# Point mutations in a minibinder against Cyclobacterium hypoxanthine phosphoribosyltransferase

The target is hypoxanthine phosphoribosyltransferase from Cyclobacterium, an enzyme of purine salvage. The binding site combines strands from near both ends of its chain with neighbouring loops and short stretches of helix.

Target sequence: MIKIKDLFFAPFITEAQLLSRVNELGAEINEDYRGKSPVLVAVLNGSFMFMSDICKAIDLPIGITFVKIASYSGTQSTGKVRSLLGLECDLSGKDVIIIEDIVDTGKSMAYLLDLLERENPRSVEIASLLLKPTALQENLRIRYLGFEIPDLFVVGYGLDYSGQGRNLRALYQKTEIQSFNHKKN

Starting minibinder, 88 residues: MDFDVIDDAFFERLGAAIERLDAGGRFRGPANAYAVHLIEAYRRARSLEEFRELARERLRESLSPEDIERLIDTFEAELREAERRAAR

Here is the predicted structure of the unmutated complex.
Amino acid sequence: MIKIKDLFFAPFITEAQLLSRVNELGAEINEDYRGKSPVLVAVLNGSFMFMSDICKAIDLPIGITFVKIASYSGTQSTGKVRSLLGLECDLSGKDVIIIEDIVDTGKSMAYLLDLLERENPRSVEIASLLLKPTALQENLRIRYLGFEIPDLFVVGYGLDYSGQGRNLRALYQKTEIQSFNHKKN
Amino acid sequence: MDFDVIDDAFFERLGAAIERLDAGGRFRGPANAYAVHLIEAYRRARSLEEFRELARERLRESLSPEDIERLIDTFEAELREAERRAAR
């Protein structure tokens, strides 16, 4: 059990389970991209731990870059690539793998895919640590998926609550239960 | 409901039992998510019958009715074993 501000969190996915699954995804990428040099595009901030661990599981020559996506594509960035601030590499003709911490509605991922396709990459695939399938509103194919999860609020392994919890080594789920241990009661 | 036997060890055993139940990968989420849902339902319930109703309500959007009943059965089996251990 962990408390972050006003909320309580129970164990959800352990560090061992996370690292084991990330190693499996890395092995799949190694096989699928054998003889190639994909560019991993990680979506900040939440993907940073997943990105770090999956890079360690890939033994191909890879490019690594990071993007931050504005919350509104339609407010300021009317089709301009500047909404991908910090994207300084040329993705034309490259095999691209997007690295994401979680896909829920899929709207931000659909927007990112559209922007990246304008760079004329050779291919674009999605690697997402988590998917909430019941929340998904877009027609997306996630080629490398860590875990399908229920519609739960989770923290840890890059995911935060009000700026806290990103550095937790495991995933924790929001619960109304404050303690399982009652031996002292 | 009687919450005395619901401790960290019970949570871990329940999670492990749910993982074994899902050996074929039919569940759409980690075992610990379902363990928390069952314990939250049990905490709120006034009887085992009410626990079953609350568990079904909480899980119906995530799992098939058949899988929900298997989870309920698993929870009750672990609860009975925990109560047997406490009675010794």

All structures and binding effects described here come from computational prediction, and none is measured. Each variant carries one binder mutation and is compared with the current lead, initially the starting design.

## 1. E40Y

Binder E40, in helix 2, hydrogen-bonds to target T175 and the E176 backbone, and rests against E176 and I177. The predicted outcome of E40Y for target engagement is a large loss. No reliable bound arrangement emerges, so new contacts cannot be assigned. The ring may be too bulky for this polar site.

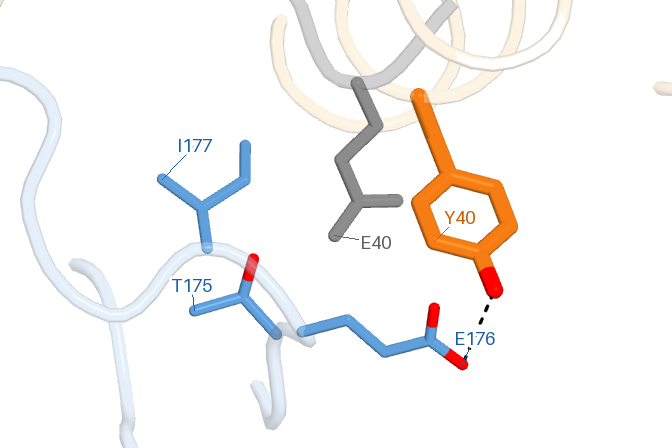
E40Y with target T175, E176 and I177, showing the old side chain in gray, the new one in orange and target residues in blue. Throughout, dashed lines are the polar contacts of just the one model drawn; the text goes by what most predictions agree on, which may be fewer bonds.

## 2. H37A

Binder H37, in helix 2, only grazes target L152. Given H37A, predicted binding rises sharply, and this variant becomes the current lead. A37 makes no persistent target contact, although binder D4 now meets target K183. The contacts do not readily explain the gain; histidine may have hindered a close fit.

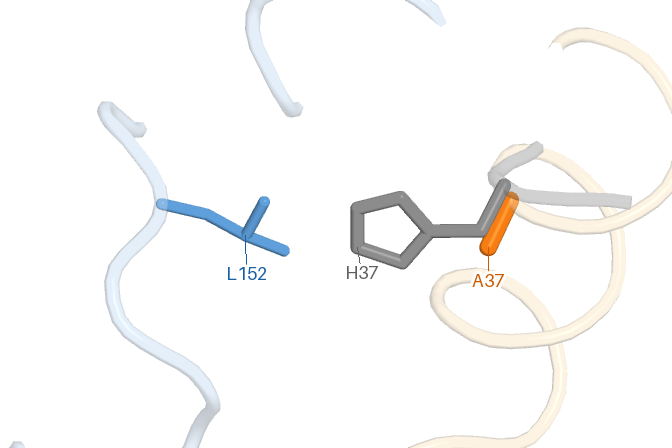
H37A with target L152.

## 3. G29Y

Binder G29 lies in the loop before helix 2, in marginal contact with target E148. When modelled, G29Y appears to enhance binding greatly, and it joins H37A in the current lead. The tyrosine lies against target P133, E148, I149 and P150, while binder R28 settles against target E148. The ring probably covers a largely nonpolar patch that glycine leaves open.

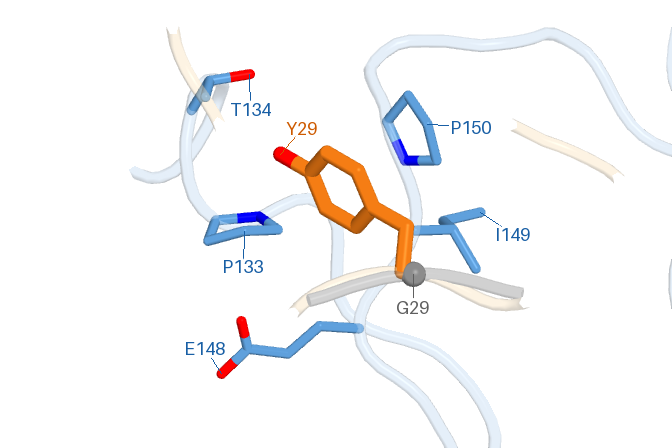
G29Y with target P133, T134, E148, I149 and P150.

## 4. V36L

Binder V36, in helix 2, rests on target Q173. The V36L variant, modelled in complex, is seemingly no different as a binder and is not kept. Leucine also reaches target A10 and T175. Target I177 exchanges contact with binder I39 for binder R43, and binder E40 loses its bond to the target E176 backbone, so gains and losses may cancel.

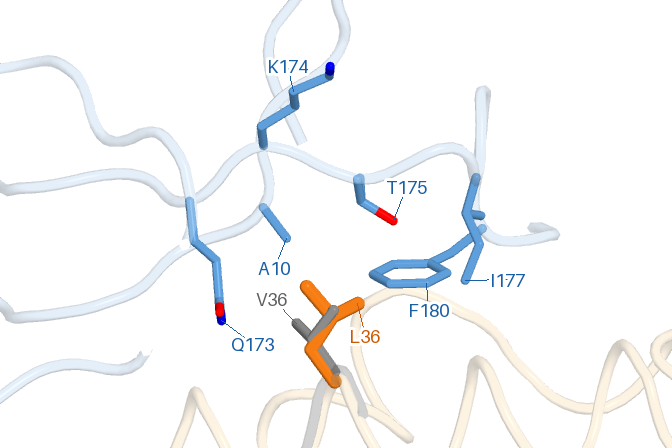
V36L with target A10, Q173, T175 and I177.

## 5. E83R

Binder E83, in helix 4, has no lasting contact with the target. The computed outcome of E83R is essentially no change, and the current lead stands. Arginine finds no partner either, which probably explains why the charge reversal is tolerated.

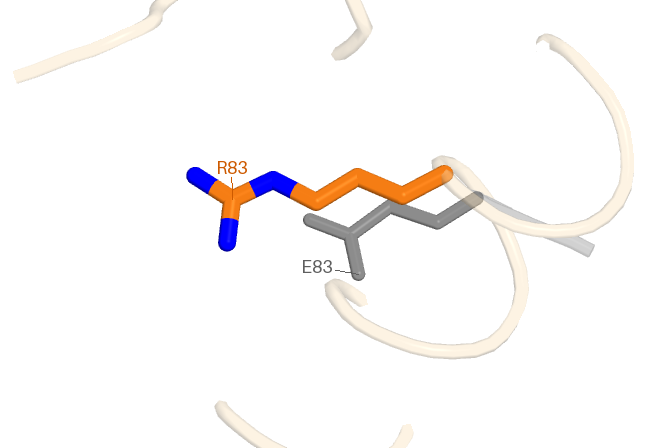
E83R, with no target residue close enough to be drawn.

## 6. V36I

V36I places a larger β-branched residue where binder V36 meets target Q173. Predicted binding stays level, and valine is retained. Isoleucine adds target A10, and binder F3 reaches target I177. Binder N32 loses its hydrogen bonds to target F12 and Q173 but gains one to the P11 backbone. As with leucine, extra bulk seems merely to redistribute contacts.

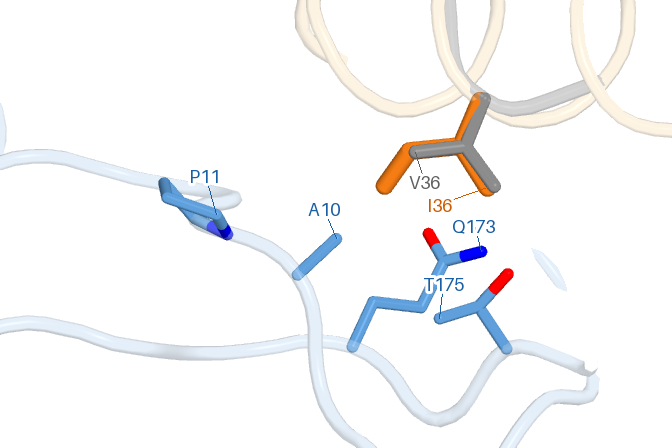
V36I with target A10, P11, Q173 and T175.

## 7. P30T

Binder loop residue P30 nestles against target F12, I13 and F147. In the model, P30T appears to impair binding severely. Threonine keeps I13 and hydrogen-bonds to the F12 backbone, but gives up nonpolar contact with the phenylalanines, and binder Y29 leaves target P133. Proline probably supplies both a hydrophobic surface and a loop shape that positions its neighbour.

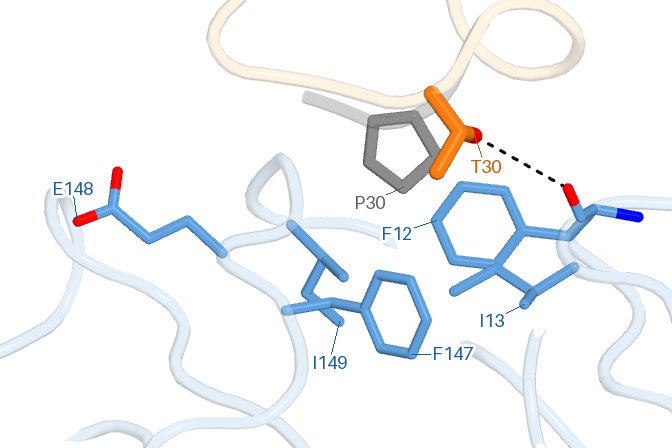
P30T with target F12, I13 and F147.

## 8. S47T

Binder S47 sits in a loop and makes no consistent target contact. The modelled S47T variant binds about as well as the current lead and is not adopted. Threonine also stays off the target. Binder R43 gains contact with target I177 and a hydrogen bond to the S179 backbone, apparently to little effect.

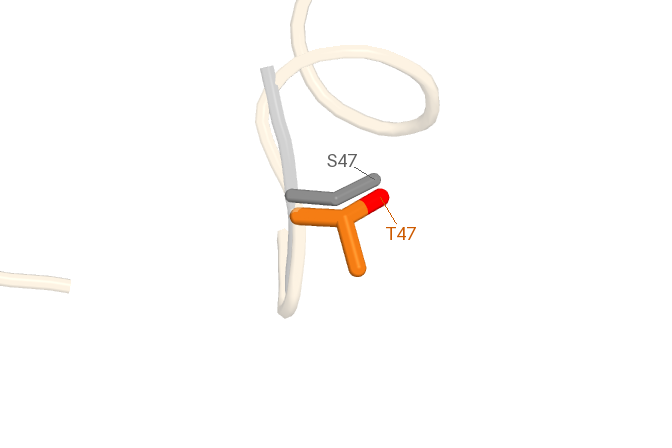
S47T, with no target residue near enough to show.

## 9. R43M

Binder R43, in helix 2, just brushes target E176. The predicted outcome of R43M is no appreciable change, so arginine stays. Methionine only skims target I177, suggesting that the position is peripheral.

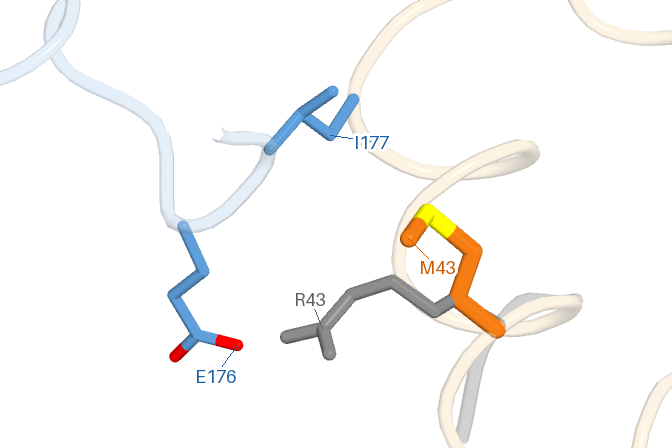
R43M with target E176 and I177.

## 10. E40Q

E40Q neutralises binder E40, which touches target I177 and hydrogen-bonds to T175 and the E176 backbone, close to the negative charge of E176. Computed binding drops. Glutamine escapes the like-charge pairing and keeps T175 and I177, but loses the backbone bond. That bond may matter more than the repulsion, and new contacts between binder D8 and target F180 do not make up the difference.

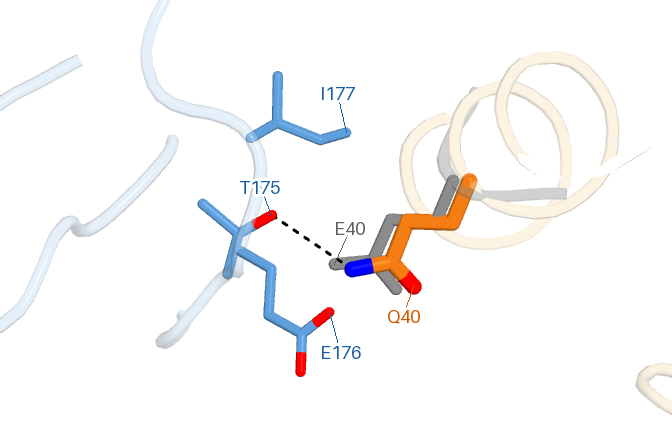
E40Q with target T175, E176 and I177.

## 11. N32P

Binder N32, early in helix 2, lies against target F12 and hydrogen-bonds to its backbone, while its own backbone bonds to target Q173. As modelled, N32P appears to impair binding. Proline preserves the F12 contact and the Q173 bond, but not the hydrogen bond to F12. The missing side-chain amide is the likely cause.

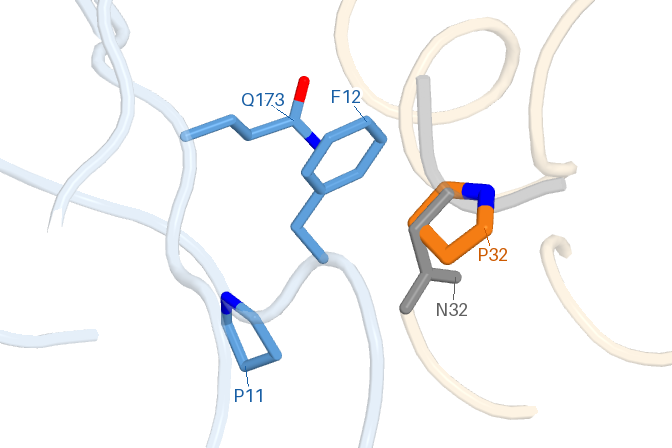
N32P with target P11, F12 and Q173.

## 12. Y29V

Binder Y29 spans target P133, E148, I149 and P150. The Y29V variant is predicted to be a much weaker binder. Valine reaches only I149 and P150, and binder R28 no longer lies snugly against target P133 and E148. Hydrophobicity without the ring's reach seems insufficient.

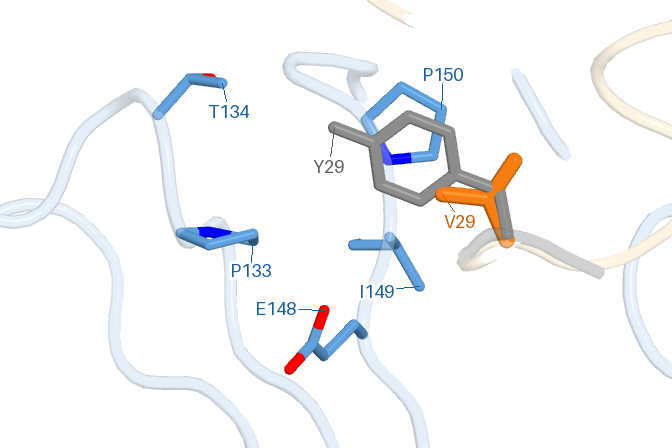
Y29V with target P133, E148, I149 and P150.

## 13. I39F

Binder I39, in helix 2, fits against target I177 and F180. The computed outcome of I39F is a large loss of binding. Phenylalanine keeps both partners, but binder Y29 loses target P133 while binder N32 gains target P11. The larger side chain may shift the binder enough to disturb its distant loop.

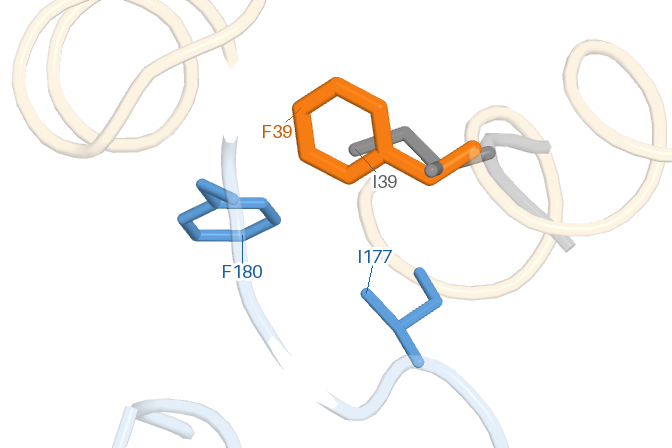
I39F with target I177 and F180.

## 14. F3Y

Binder F3, in the N-terminal loop, makes glancing contact with target S179 and N181. Given F3Y, expected binding stays level, and the current lead is unchanged. Tyrosine only grazes N181, and binder N32 adds a hydrogen bond to the target P11 backbone. The hydroxyl apparently finds no useful partner.

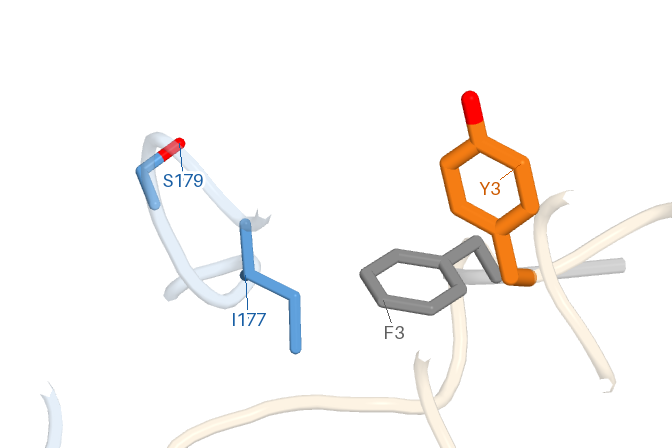
F3Y with target I177 and S179.

## 15. Y29R

Y29R puts a flexible cation in place of the binder ring that covers target P133, E148, I149 and P150. In the model, it appears to impair binding greatly. Arginine keeps only I149 and P150 and forms no salt bridge with E148. Binder P30 gains target I149, but binder R28 loses its close fit against target P133 and E148. As with valine, the likely deficit is the broad aromatic face.

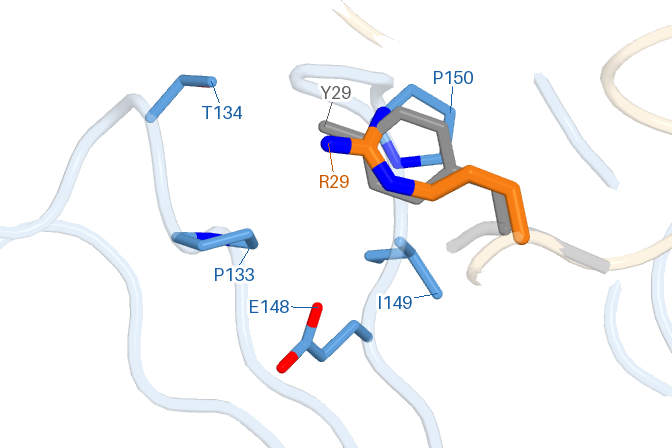
Y29R with target P133, E148, I149 and P150.

## 16. R43A

R43A truncates binder R43, which lightly touches target E176. The modelled variant is seemingly no different as a binder and is not carried forward. Alanine makes no stable target contact. Target E176 loses its salt bridge with binder R44 but also its proximity to the like charge of binder E40, and these effects may offset each other.

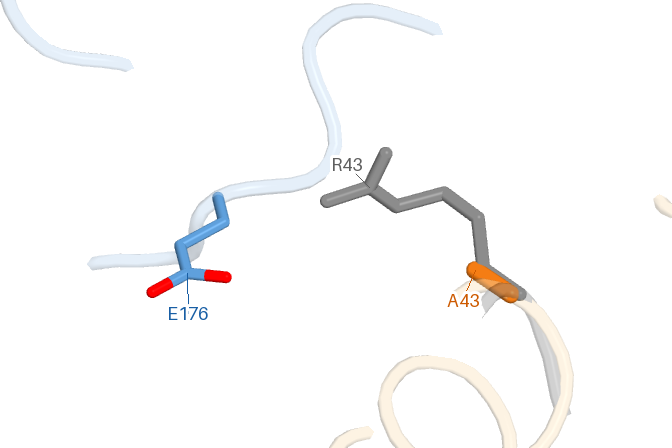
R43A with target E176.

## 17. A33E

Binder A33, in helix 2, sits against target P150. The predicted outcome of A33E for target engagement is a large loss. Glutamate touches target F12 as well as P150, but binder R28 loses its close fit against target E148, and binder Y29 leaves target P133. A long, charged side chain probably crowds this nonpolar spot and displaces the loop.

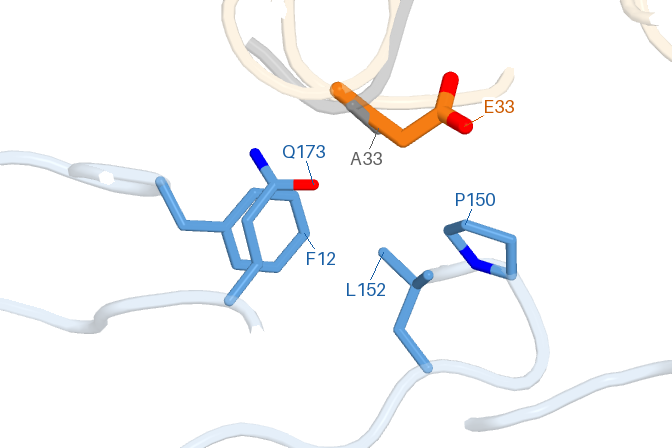
A33E with target F12, P150, L152 and Q173.

## The best design and what the target favors

The best design carries H37A and G29Y. It has a confidently modelled interface and is predicted to bind far better than the starting design.

Final sequence: MDFDVIDDAFFERLGAAIERLDAGGRFRYPANAYAVALIEAYRRARSLEEFRELARERLRESLSPEDIERLIDTFEAELREAERRAAR

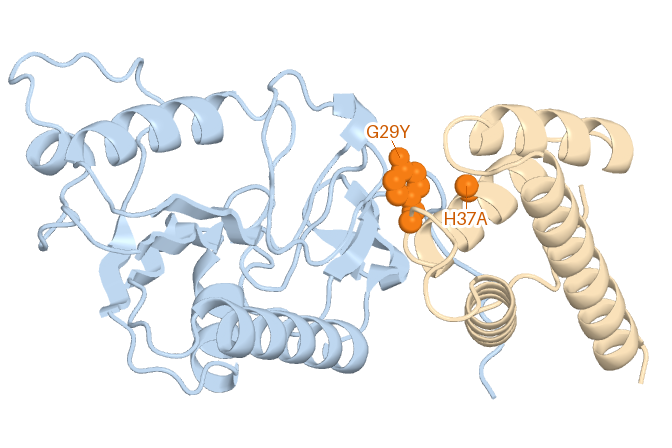
The final complex, with the target in pale blue, the binder in pale orange and the side chains changed by G29Y and H37A as orange spheres.

The predictions favor a binder loop that covers the target's nonpolar surface. Tyrosine at binder position 29 spans target P133 and E148 to P150, and does much better than glycine, valine or arginine. Proline at binder position 30 fits target F12, I13 and F147, and threonine's hydrogen bond is no substitute.

Along binder helix 2, the predictions favor alanine at 33 and 37, and isoleucine at 39 against target I177 and F180. They also favor side chains that hydrogen-bond to the target backbone: asparagine at 32 and glutamate at 40, the latter despite a nearby like charge. Binder F11, E19, R28 and R44 add nonpolar, hydrogen-bonded and ionic contacts in the model, but their importance is untested.

The substitutions tried at binder positions 3, 36, 43, 47 and 83 make little predicted difference. The changes to avoid are aromatic bulk at 39 or 40, a long acidic side chain at 33, histidine at 37, and replacements that remove the backbone-binding groups at 32 and 40 or the rings at 29 and 30.